# Reshaping a nanobody against Endonuclease V

This site on bacterial Endonuclease V poses a mixed chemical problem. A helix rich in leucine and alanine lies beside a strand with accessible backbone, and a glutamate sits among these largely nonpolar groups. A binder must cover the greasy surface while leaving that charge with water or a polar partner.

Target sequence: MLVALDVDYRVQGASAAGVVFRHWTDAAPARTCGAWVAQVEPYEPGAFFRRELPCLLAVLAEVQAPLRTVIVDGYVWLGEGEPGLGAHLHRALGGQVPVVGVAKKPFRAAPAVPVVRGGSQQPLFVTAIGTDTQAAAAQVAAMHGPHRLPTLLKLADRACRDAPTP

Starting nanobody: EVQLQASGGGLVQAGGSLRLSCAASGSISRIRSMAWYRQSPGKERELVAKSILKWTDYADSVKGRFTISNDAAKNTVDLQMNSLKPEDTAVYYCNANARLSGDPSFFGYDVWGQGTQVTVSS

The predicted pose of the binder on its target:
């Protein structure tokens, strides 16, 4: 199984969602899951992952399926050897599950592979740990959908945003 | 209904040890995370230790002295507190995020235990 994760921050806490699917090119999820995190860490410049990592782990505890890839909205690497959100997540999962980061905005020296899709000239930026980054970028390029954002990545964003605050 | 039962608090001299235990009960299909918080008089509640899946995190002030562990079979989380200091004196609260049996909600359920007092004398 693969899972695409995203988080929506609100005044009362954070809504995290996971879209679980079987193949990179799937048009529909096998299922979706969510987690509410009431005690969100304050935003810390230079330590962006500290707020989001617990949220991602909370929804990953719902997945309960063998995962061969986790996809996050952001960077695995912020620079050569500089860990970002995805690298911290990979370590938190015991280093056994590949993590692919798909970011919508460029980040200075991040070792990202650009992916142009859906007729858009604004690339997605792919980084990875536990798998080859070029191979991961090819898979992101092949994901379902006619737009810049793949169908299932857009679904993860909508799932976390649309769920009502508990 | 999910209930958290915290136990193991008490009075101990500086340098001593205590083990707190938190047991979850009720119509639980799954526990997703467990944590310990503490609150001293006049201060805000602070995270002490958290466990999600195999990931653990600790407040800087307790790293190397406190250890969180869980037992999924018993639905318990323990906090082993070693080398206790007077500044560790607080009410300790356990917290869990859980899925209830038959719960259709997207998010599941967040619950707090009642506090247990830990007092460390000099």
């Amino acid at each position: 199984m693969l899972v695409a994760l995203d988080v929506d921050y609100r005044v009362q806490g954070a809504s995290a969602a996971g879209v679980v699917f079987r193949h990179w090119t799937d048009a529909a999820p096998a299922r979706t899951c969510g987690a509410w995190v009431a005690q969100v860490e304050p935003y810390e410049p230079g330590a962006f992952f500290r707020r989001e990592l617990p949220c991602l782990l909370a929804v990953l505890a719902e997945v309960q399926a063998p995962l061969r890839t986790v996809i996050v909205d952001g960077y695995v690497w912020l620079g050569e050897g500089e860990p970002g959100l995805g690298a911290h997540l990979h370590r938190a999962l015991g280093g056994q599950v590949p993590v692919v980061g798909v970011a919508k905005k460029p980040f200075r020296a991040a070792p990202a592979v650009p992916v142009v899709r859906g007729g858009s000239q604004q690339p997605l930026f792919v980084t990875a740990i536990g798998t080859d980054t070029q191979a991961a970028a090819a898979q992101v390029a092949a994901m379902h959908g006619p737009h810049r954002l793949p169908t299932l990545l857009k679904l993860a964003d909508r799932a976390c945003r649309d769920a009502p605050t508990p | 209904e999910v209930q958290l039962q915290a136990s193991g608090g008490g009075l101990v001299q500086a340098g001593g040890s205590l083990r707190l235990s938190c047991a979850a009960s009720g119509s639980i299909s799954r526990i997703r995370s467990m944590a310990w918080y503490r609150q001293s008089p006049g201060k805000e509640r602070e995270l002490v230790a958290k466990s999600i899946l195999k990931w653990t995190d600790y407040a800087d002030s307790v790293k190397g002295r406190f250890t969180i562990s869980n037992d999924a079979a018993k639905n318990t989380v323990d906090l082993q507190m070693n080398s206790l200091k007077p500044e560790d004196t607080a009410v300790y609260y356990c917290n869990a995020n859980a899925r209830l049996s038959g719960d259709p909600s997207f998010f599941g359920y967040d619950v707090w235990g009642q506090g247990t007092q830990v007092t460390v004398s000099s």

All structures and binding effects described here are computed, not measured. Numbering is sequential along each chain.

Initially, the nanobody's Arg30 and Arg32 in CDR1 and Arg99 in CDR3 form salt bridges with target Glu62. Ile52, Leu53 and Trp55 in CDR2 cover the helix, while Phe106 and Phe107 in CDR3 lie over the strand. Each mutant is built from and compared with the reference, the best design so far. All substitutions are in the nanobody.

## Arginine 32 to lysine, asparagine 97 to leucine, phenylalanine 106 to proline, phenylalanine 107 to lysine

This mutant greatly underperforms the starting design in silico, and no reliable pose emerges. It gives up both rings that cover target Gly34 and Ala163. That is a plausible cost, although the four substitutions cannot be judged separately.

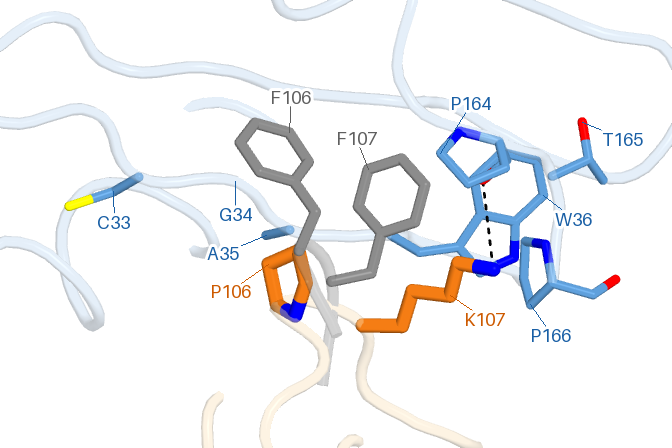
Phenylalanine 107 to lysine and phenylalanine 106 to proline near target Gly34, Trp36 and Pro166, with old side chains gray, new ones orange and target residues blue. Here and below, any dashes link polar atoms that lie close in one sampled model; the text counts only contacts that most of the models share.

## Phenylalanine 106 to asparagine

Asparagine outperforms phenylalanine in silico, and this mutant becomes the reference. Where the ring rests against target Cys33, Gly34 and Ala163, the small amide only grazes the surface. Meanwhile, framework residues Tyr37, Leu47 and Lys50 gain a hydrogen bond, packing and a salt bridge, respectively, with target Glu41. These gains may outweigh the losses, which include Arg32's hydrogen bond to the target's Gly34 backbone.

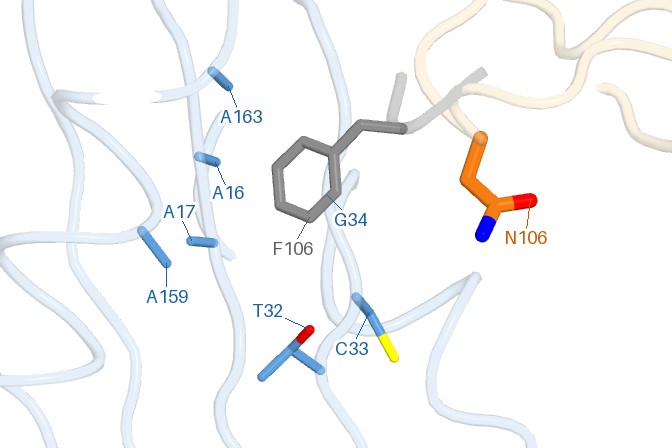
Phenylalanine 106 to asparagine, beside target Cys33, Gly34 and Ala163.

## Threonine 56 to lysine, serine 101 to alanine, glycine 108 to methionine

Together these substitutions outperform the reference in silico, and all three are carried forward. Positions 56 in CDR2 and 101 in CDR3 make no lasting contact before or after, and Met108 in CDR3 merely brushes target Glu62. The benefit may be indirect: Arg30 and Arg32 gain hydrogen bonds to the backbone of target Ala61 and Trp36, respectively, although Lys50 loses its salt bridge.

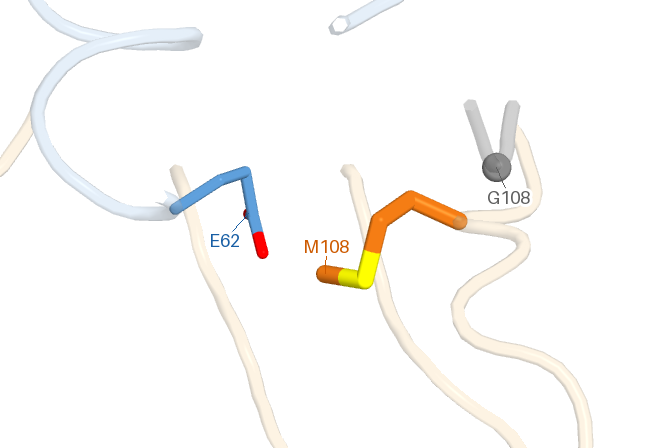
Glycine 108 to methionine, near target Glu62.

## Asparagine 106 to phenylalanine

Restoring phenylalanine underperforms by a wide margin in silico, so Asn106 stays. Neither residue holds a contact with the target in this background, leaving the loss unexplained. Putting back an original side chain need not bring back its original packing.

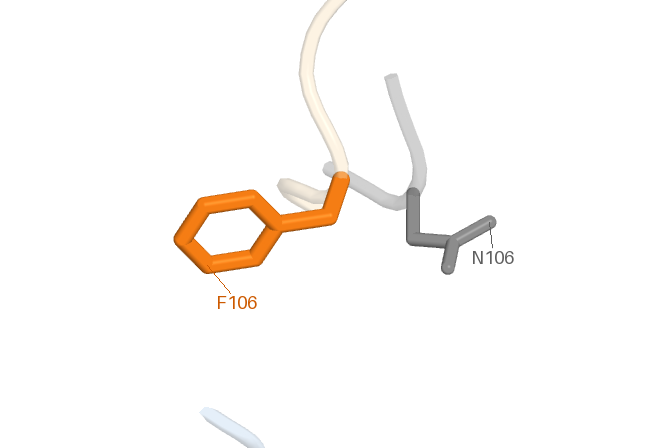
Asparagine 106 to phenylalanine, with no target residue close enough to draw.

## Arginine 30 to asparagine, isoleucine 52 to tyrosine, leucine 53 to phenylalanine, tryptophan 55 to isoleucine

In silico, this mutant heavily underperforms and cannot be placed with confidence. It removes the charge that Arg30 offers target Glu62 and reshapes all three CDR2 side chains around target Leu57. The replacements there remain largely hydrophobic, so altered shape, lost charge or both could be responsible.

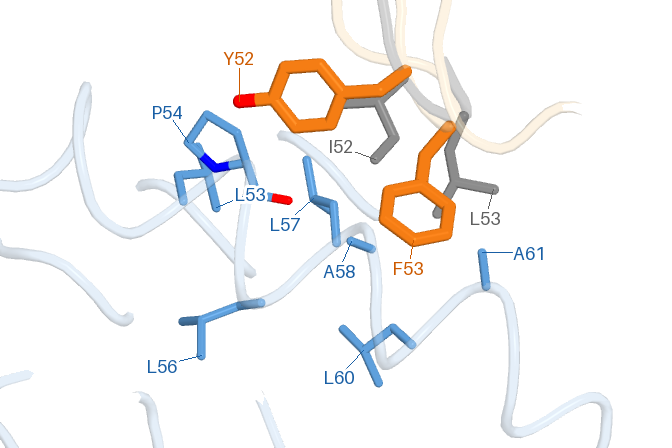
Leucine 53 to phenylalanine and isoleucine 52 to tyrosine, laid onto the reference pose near target Pro54, Leu57 and Ala61.

## Arginine 32 to serine, isoleucine 52 to valine, leucine 53 to arginine, tyrosine 58 to phenylalanine

The reference far outperforms this combination in silico. With no dependable pose, the reasons are inferred: serine cannot reproduce Arg32's salt bridge to target Glu62, and Arg53 would bring a charge to the nonpolar patch at target Leu57 and Ala61.

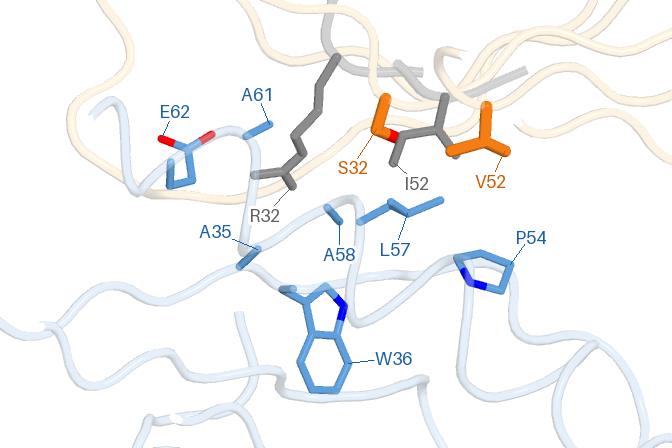
Arginine 32 to serine and isoleucine 52 to valine, with target Trp36, Leu57 and Glu62.

## Arginine 32 to asparagine

This single substitution underperforms severely in silico, leaving the pose uncertain. In the reference, Arg32 links the target's strand and helix, bonding to the Trp36 backbone, lying against Ala58 and Ala61, and pairing with Glu62. A short, neutral amide probably cannot span that arrangement.

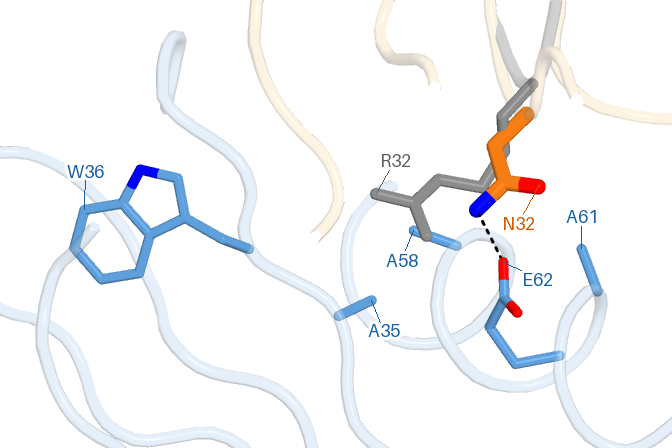
Arginine 32 to asparagine, among target Trp36, Ala58, Ala61 and Glu62.

## Arginine 32 to asparagine, asparagine 106 to phenylalanine, phenylalanine 107 to tyrosine

The triple mutant also greatly underperforms in silico, without a trustworthy pose. Adding a ring at 106 and a hydroxyl to Phe107, which rests on target Pro166 in the reference, does not compensate for replacing Arg32.

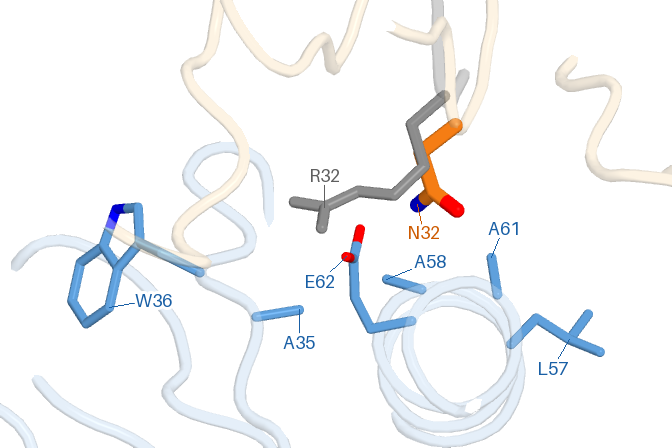
Arginine 32 to asparagine in the triple mutant, near target Trp36, Leu57 and Glu62.

## Isoleucine 52 to leucine, asparagine 97 to aspartate, aspartate 110 to asparagine

These substitutions sharply underperform the reference in silico, and the nanobody shifts on the target. Position 52 leaves target Leu57 and Ala58, position 97 loses its light touch on target Trp36, and position 110 in CDR3 no longer bonds to target Gln39. Side-chain sizes hardly change, which suggests that branching or charge placement matters.

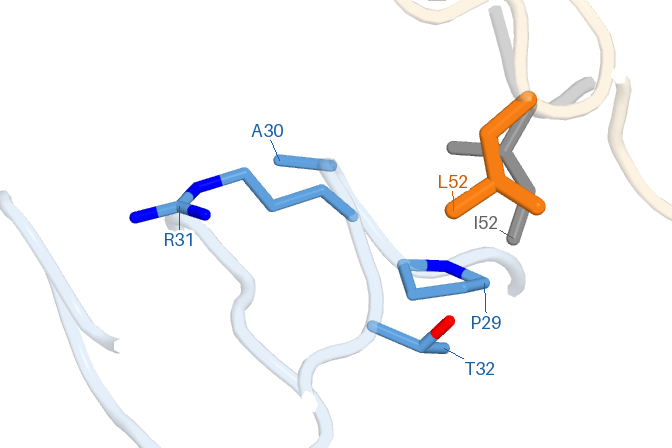
Isoleucine 52 to leucine, with the reference laid onto the new pose near target Pro29, Ala30, Arg31 and Thr32.

## Arginine 30 to tyrosine, aspartate 57 to glutamate, tyrosine 58 to histidine

A large underperformance follows in silico, with no convincing pose. Tyrosine cannot replace Arg30's salt bridge to target Glu62. The CDR2 substitutions may also disturb contacts with target Arg50, which pairs with Asp57 and shares a backbone hydrogen bond with Tyr58 in the reference.

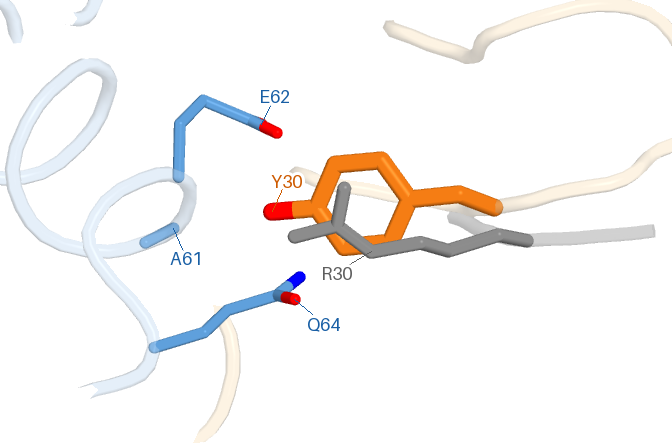
Arginine 30 to tyrosine, laid onto the reference pose beside target Ala61, Glu62 and Gln64.

## Arginine 32 to asparagine, alanine 98 to valine, asparagine 106 to phenylalanine, methionine 108 to glycine

This mutant outperforms the reference in silico and replaces it. Asn32 lies against target Ala61 and hydrogen bonds to target Glu62, while Phe106 covers target Thr32, Cys33, Gly34 and Ala163. CDR2 gains packing on target Pro54 and Leu60, although the framework lets go of target Glu41.

Asn32 and Phe106 each fare poorly alone in the previous reference, so context matters. Glycine's flexibility and lack of bulk at 108 may let CDR3 settle onto the strand. However, Val98, which has no persistent target contact, arrives at the same time, and no single substitution can take the credit.

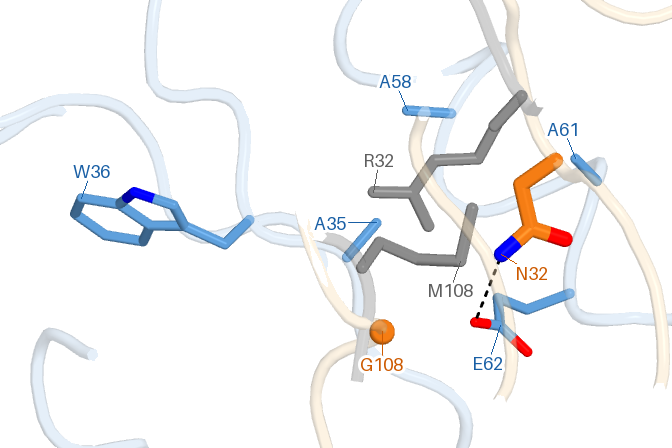
Arginine 32 to asparagine and methionine 108 to glycine, near target Trp36, Ala61 and Glu62.

## Glycine 108 to threonine

Threonine strongly underperforms the new reference in silico. It gains a hydrogen bond to the target's Trp36 backbone, but Asn32, Leu53 and Phe106 lose packing on target Glu62, Leu60 and Thr32, respectively. A branched side chain here seems to buy one bond at the expense of the wider fit.

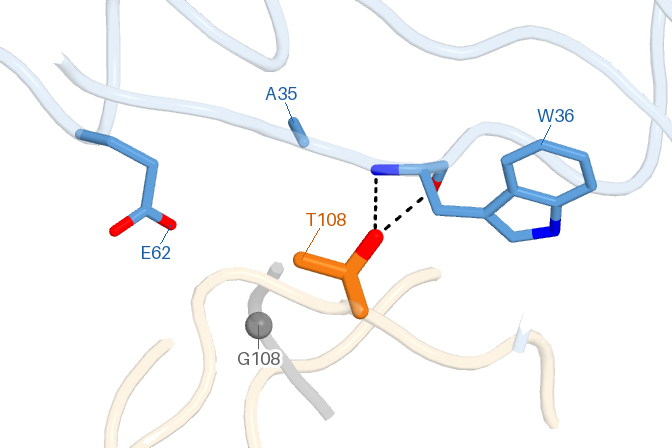
Glycine 108 to threonine, beside target Ala35, Trp36 and Glu62.

## Asparagine 32 to tyrosine, isoleucine 52 to phenylalanine, phenylalanine 106 to valine, phenylalanine 107 to histidine

The reference outperforms this mutant by far in silico, and the new pose is unresolved. Rings at 32 and 52 could crowd the target helix, while smaller valine and more polar histidine would probably cover the strand less well.

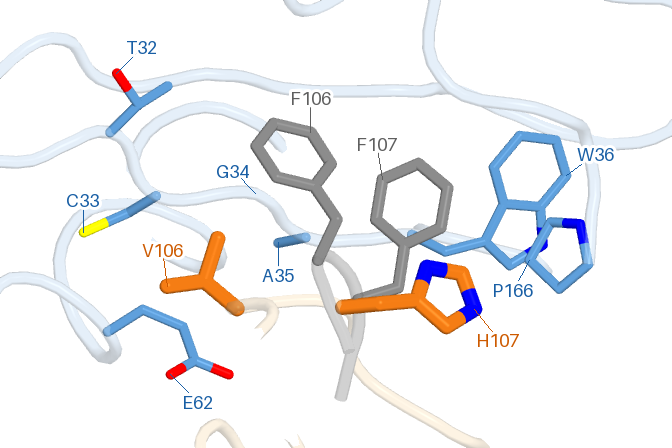
Phenylalanine 107 to histidine and phenylalanine 106 to valine, laid onto the reference pose over target Cys33, Gly34 and Trp36.

## Arginine 30 to lysine, isoleucine 52 to leucine, phenylalanine 106 to leucine, phenylalanine 107 to histidine

This set underperforms badly in silico and yields no reliable pose. It preserves the charge near target Glu62 and the hydrophobic character at 52 and 106. The particular side-chain shapes may matter, or histidine may suit the surface around target Trp36 and Pro166 poorly.

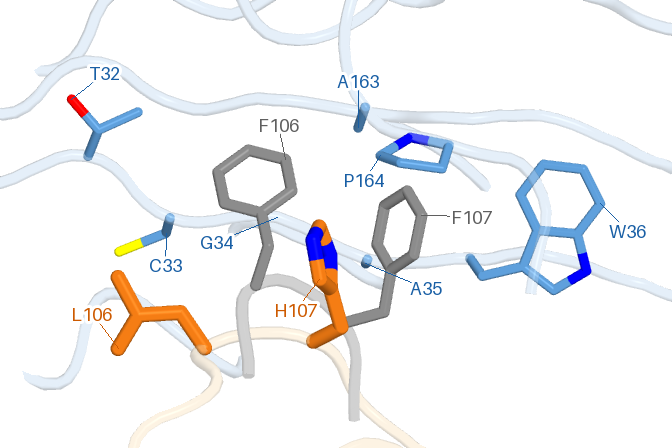
Phenylalanine 107 to histidine and phenylalanine 106 to leucine, laid onto the reference pose near target Gly34, Trp36 and Ala163.

## Phenylalanine 106 to methionine

In silico, methionine greatly underperforms phenylalanine, and the placement becomes uncertain. Target Gly34 has no side chain, so a flat ring can lie close to its backbone. A flexible thioether, though hydrophobic, apparently cannot do the same job in this reference.

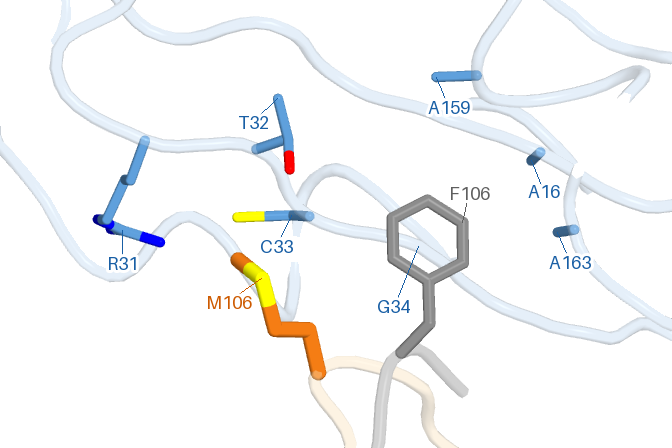
Phenylalanine 106 to methionine, beside target Thr32, Cys33, Gly34 and Ala163.

## Arginine 30 to glycine, isoleucine 52 to glycine, leucine 53 to phenylalanine, phenylalanine 107 to glycine

This mutant underperforms steeply in silico, with no dependable pose. Each CDR loses a contacting side chain, including those facing target Glu62, Leu57 and Trp36. Three new glycines may also loosen the loops.

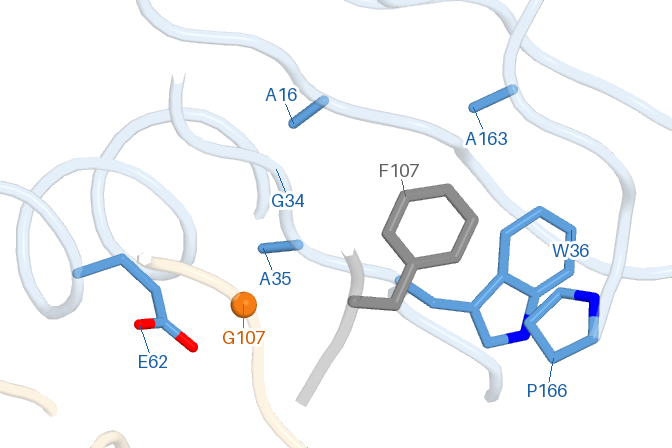
Phenylalanine 107 to glycine, laid onto the reference pose near target Gly34, Trp36 and Pro166.

## Phenylalanine 106 to alanine

Phenylalanine far outperforms alanine in silico, and the mutant cannot be placed reliably. A methyl group is probably too small to reach both the target strand and target Ala163. As with methionine, the result suggests that this reference depends on the ring.

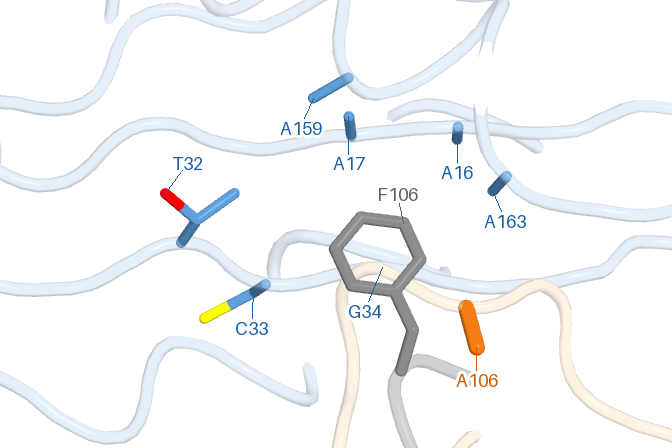
Phenylalanine 106 to alanine, laid onto the reference pose beside target Cys33, Gly34 and Ala163.

## Glycine 108 to tyrosine

Tyrosine underperforms by a large margin in silico and leaves the pose in doubt. Gly108 just skims target Gly34 and Glu62. Together with the threonine result, this suggests that the present loop arrangement leaves little room for a side chain.

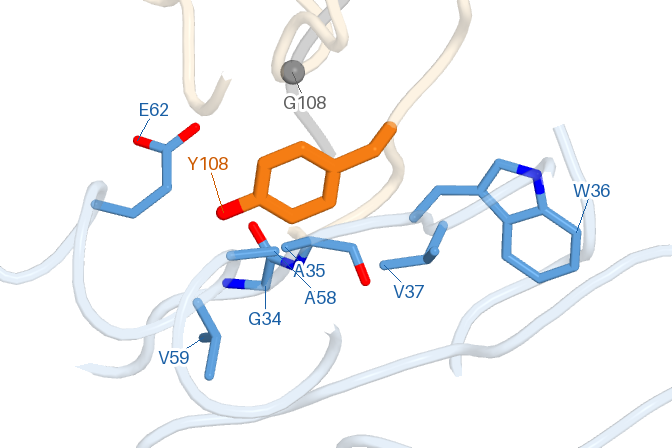
Glycine 108 to tyrosine, among target Gly34, Trp36, Ala58 and Glu62.

## The resulting design and what the site favors

The best design overall is the mutant that combines Asn32, Val98, Phe106 and Gly108, and it far outperforms the start in silico. Its net substitutions are arginine 32 to asparagine, threonine 56 to lysine, alanine 98 to valine and serine 101 to alanine.

Final sequence: EVQLQASGGGLVQAGGSLRLSCAASGSISRINSMAWYRQSPGKERELVAKSILKWKDYADSVKGRFTISNDAAKNTVDLQMNSLKPEDTAVYYCNANVRLAGDPSFFGYDVWGQGTQVTVSS

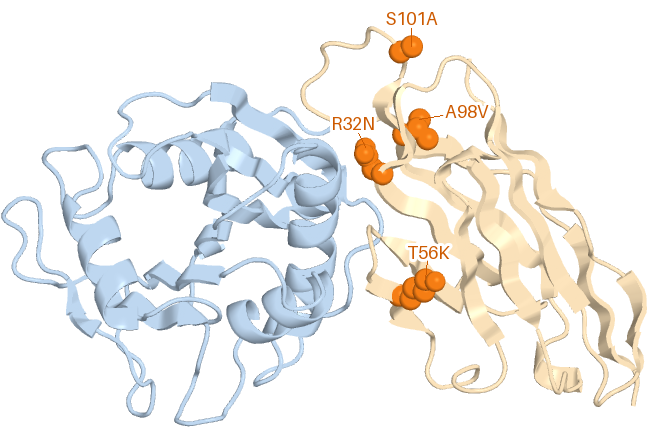
The final complex, with the target pale blue, the nanobody pale orange and side chains that differ from the start as orange spheres.

The predictions favor polar partners around target Glu62: positive charges from Arg30 and Arg99, and a hydrogen bond from Asn32. They favor aliphatic Ile52 and Leu53 with aromatic Trp55 over the target helix, although these are only varied in combinations. Over the strand, they favor the flat rings of Phe106 and Phe107, with glycine at 108, while framework Tyr37 rests on target Gln39.

In this arrangement, the predictions argue against bulk at 108, removing the ring at 106, or replacing several helix and strand contacts at once. The preferences at 32, 106 and 108 change with the surrounding sequence, so these positions are best evaluated together.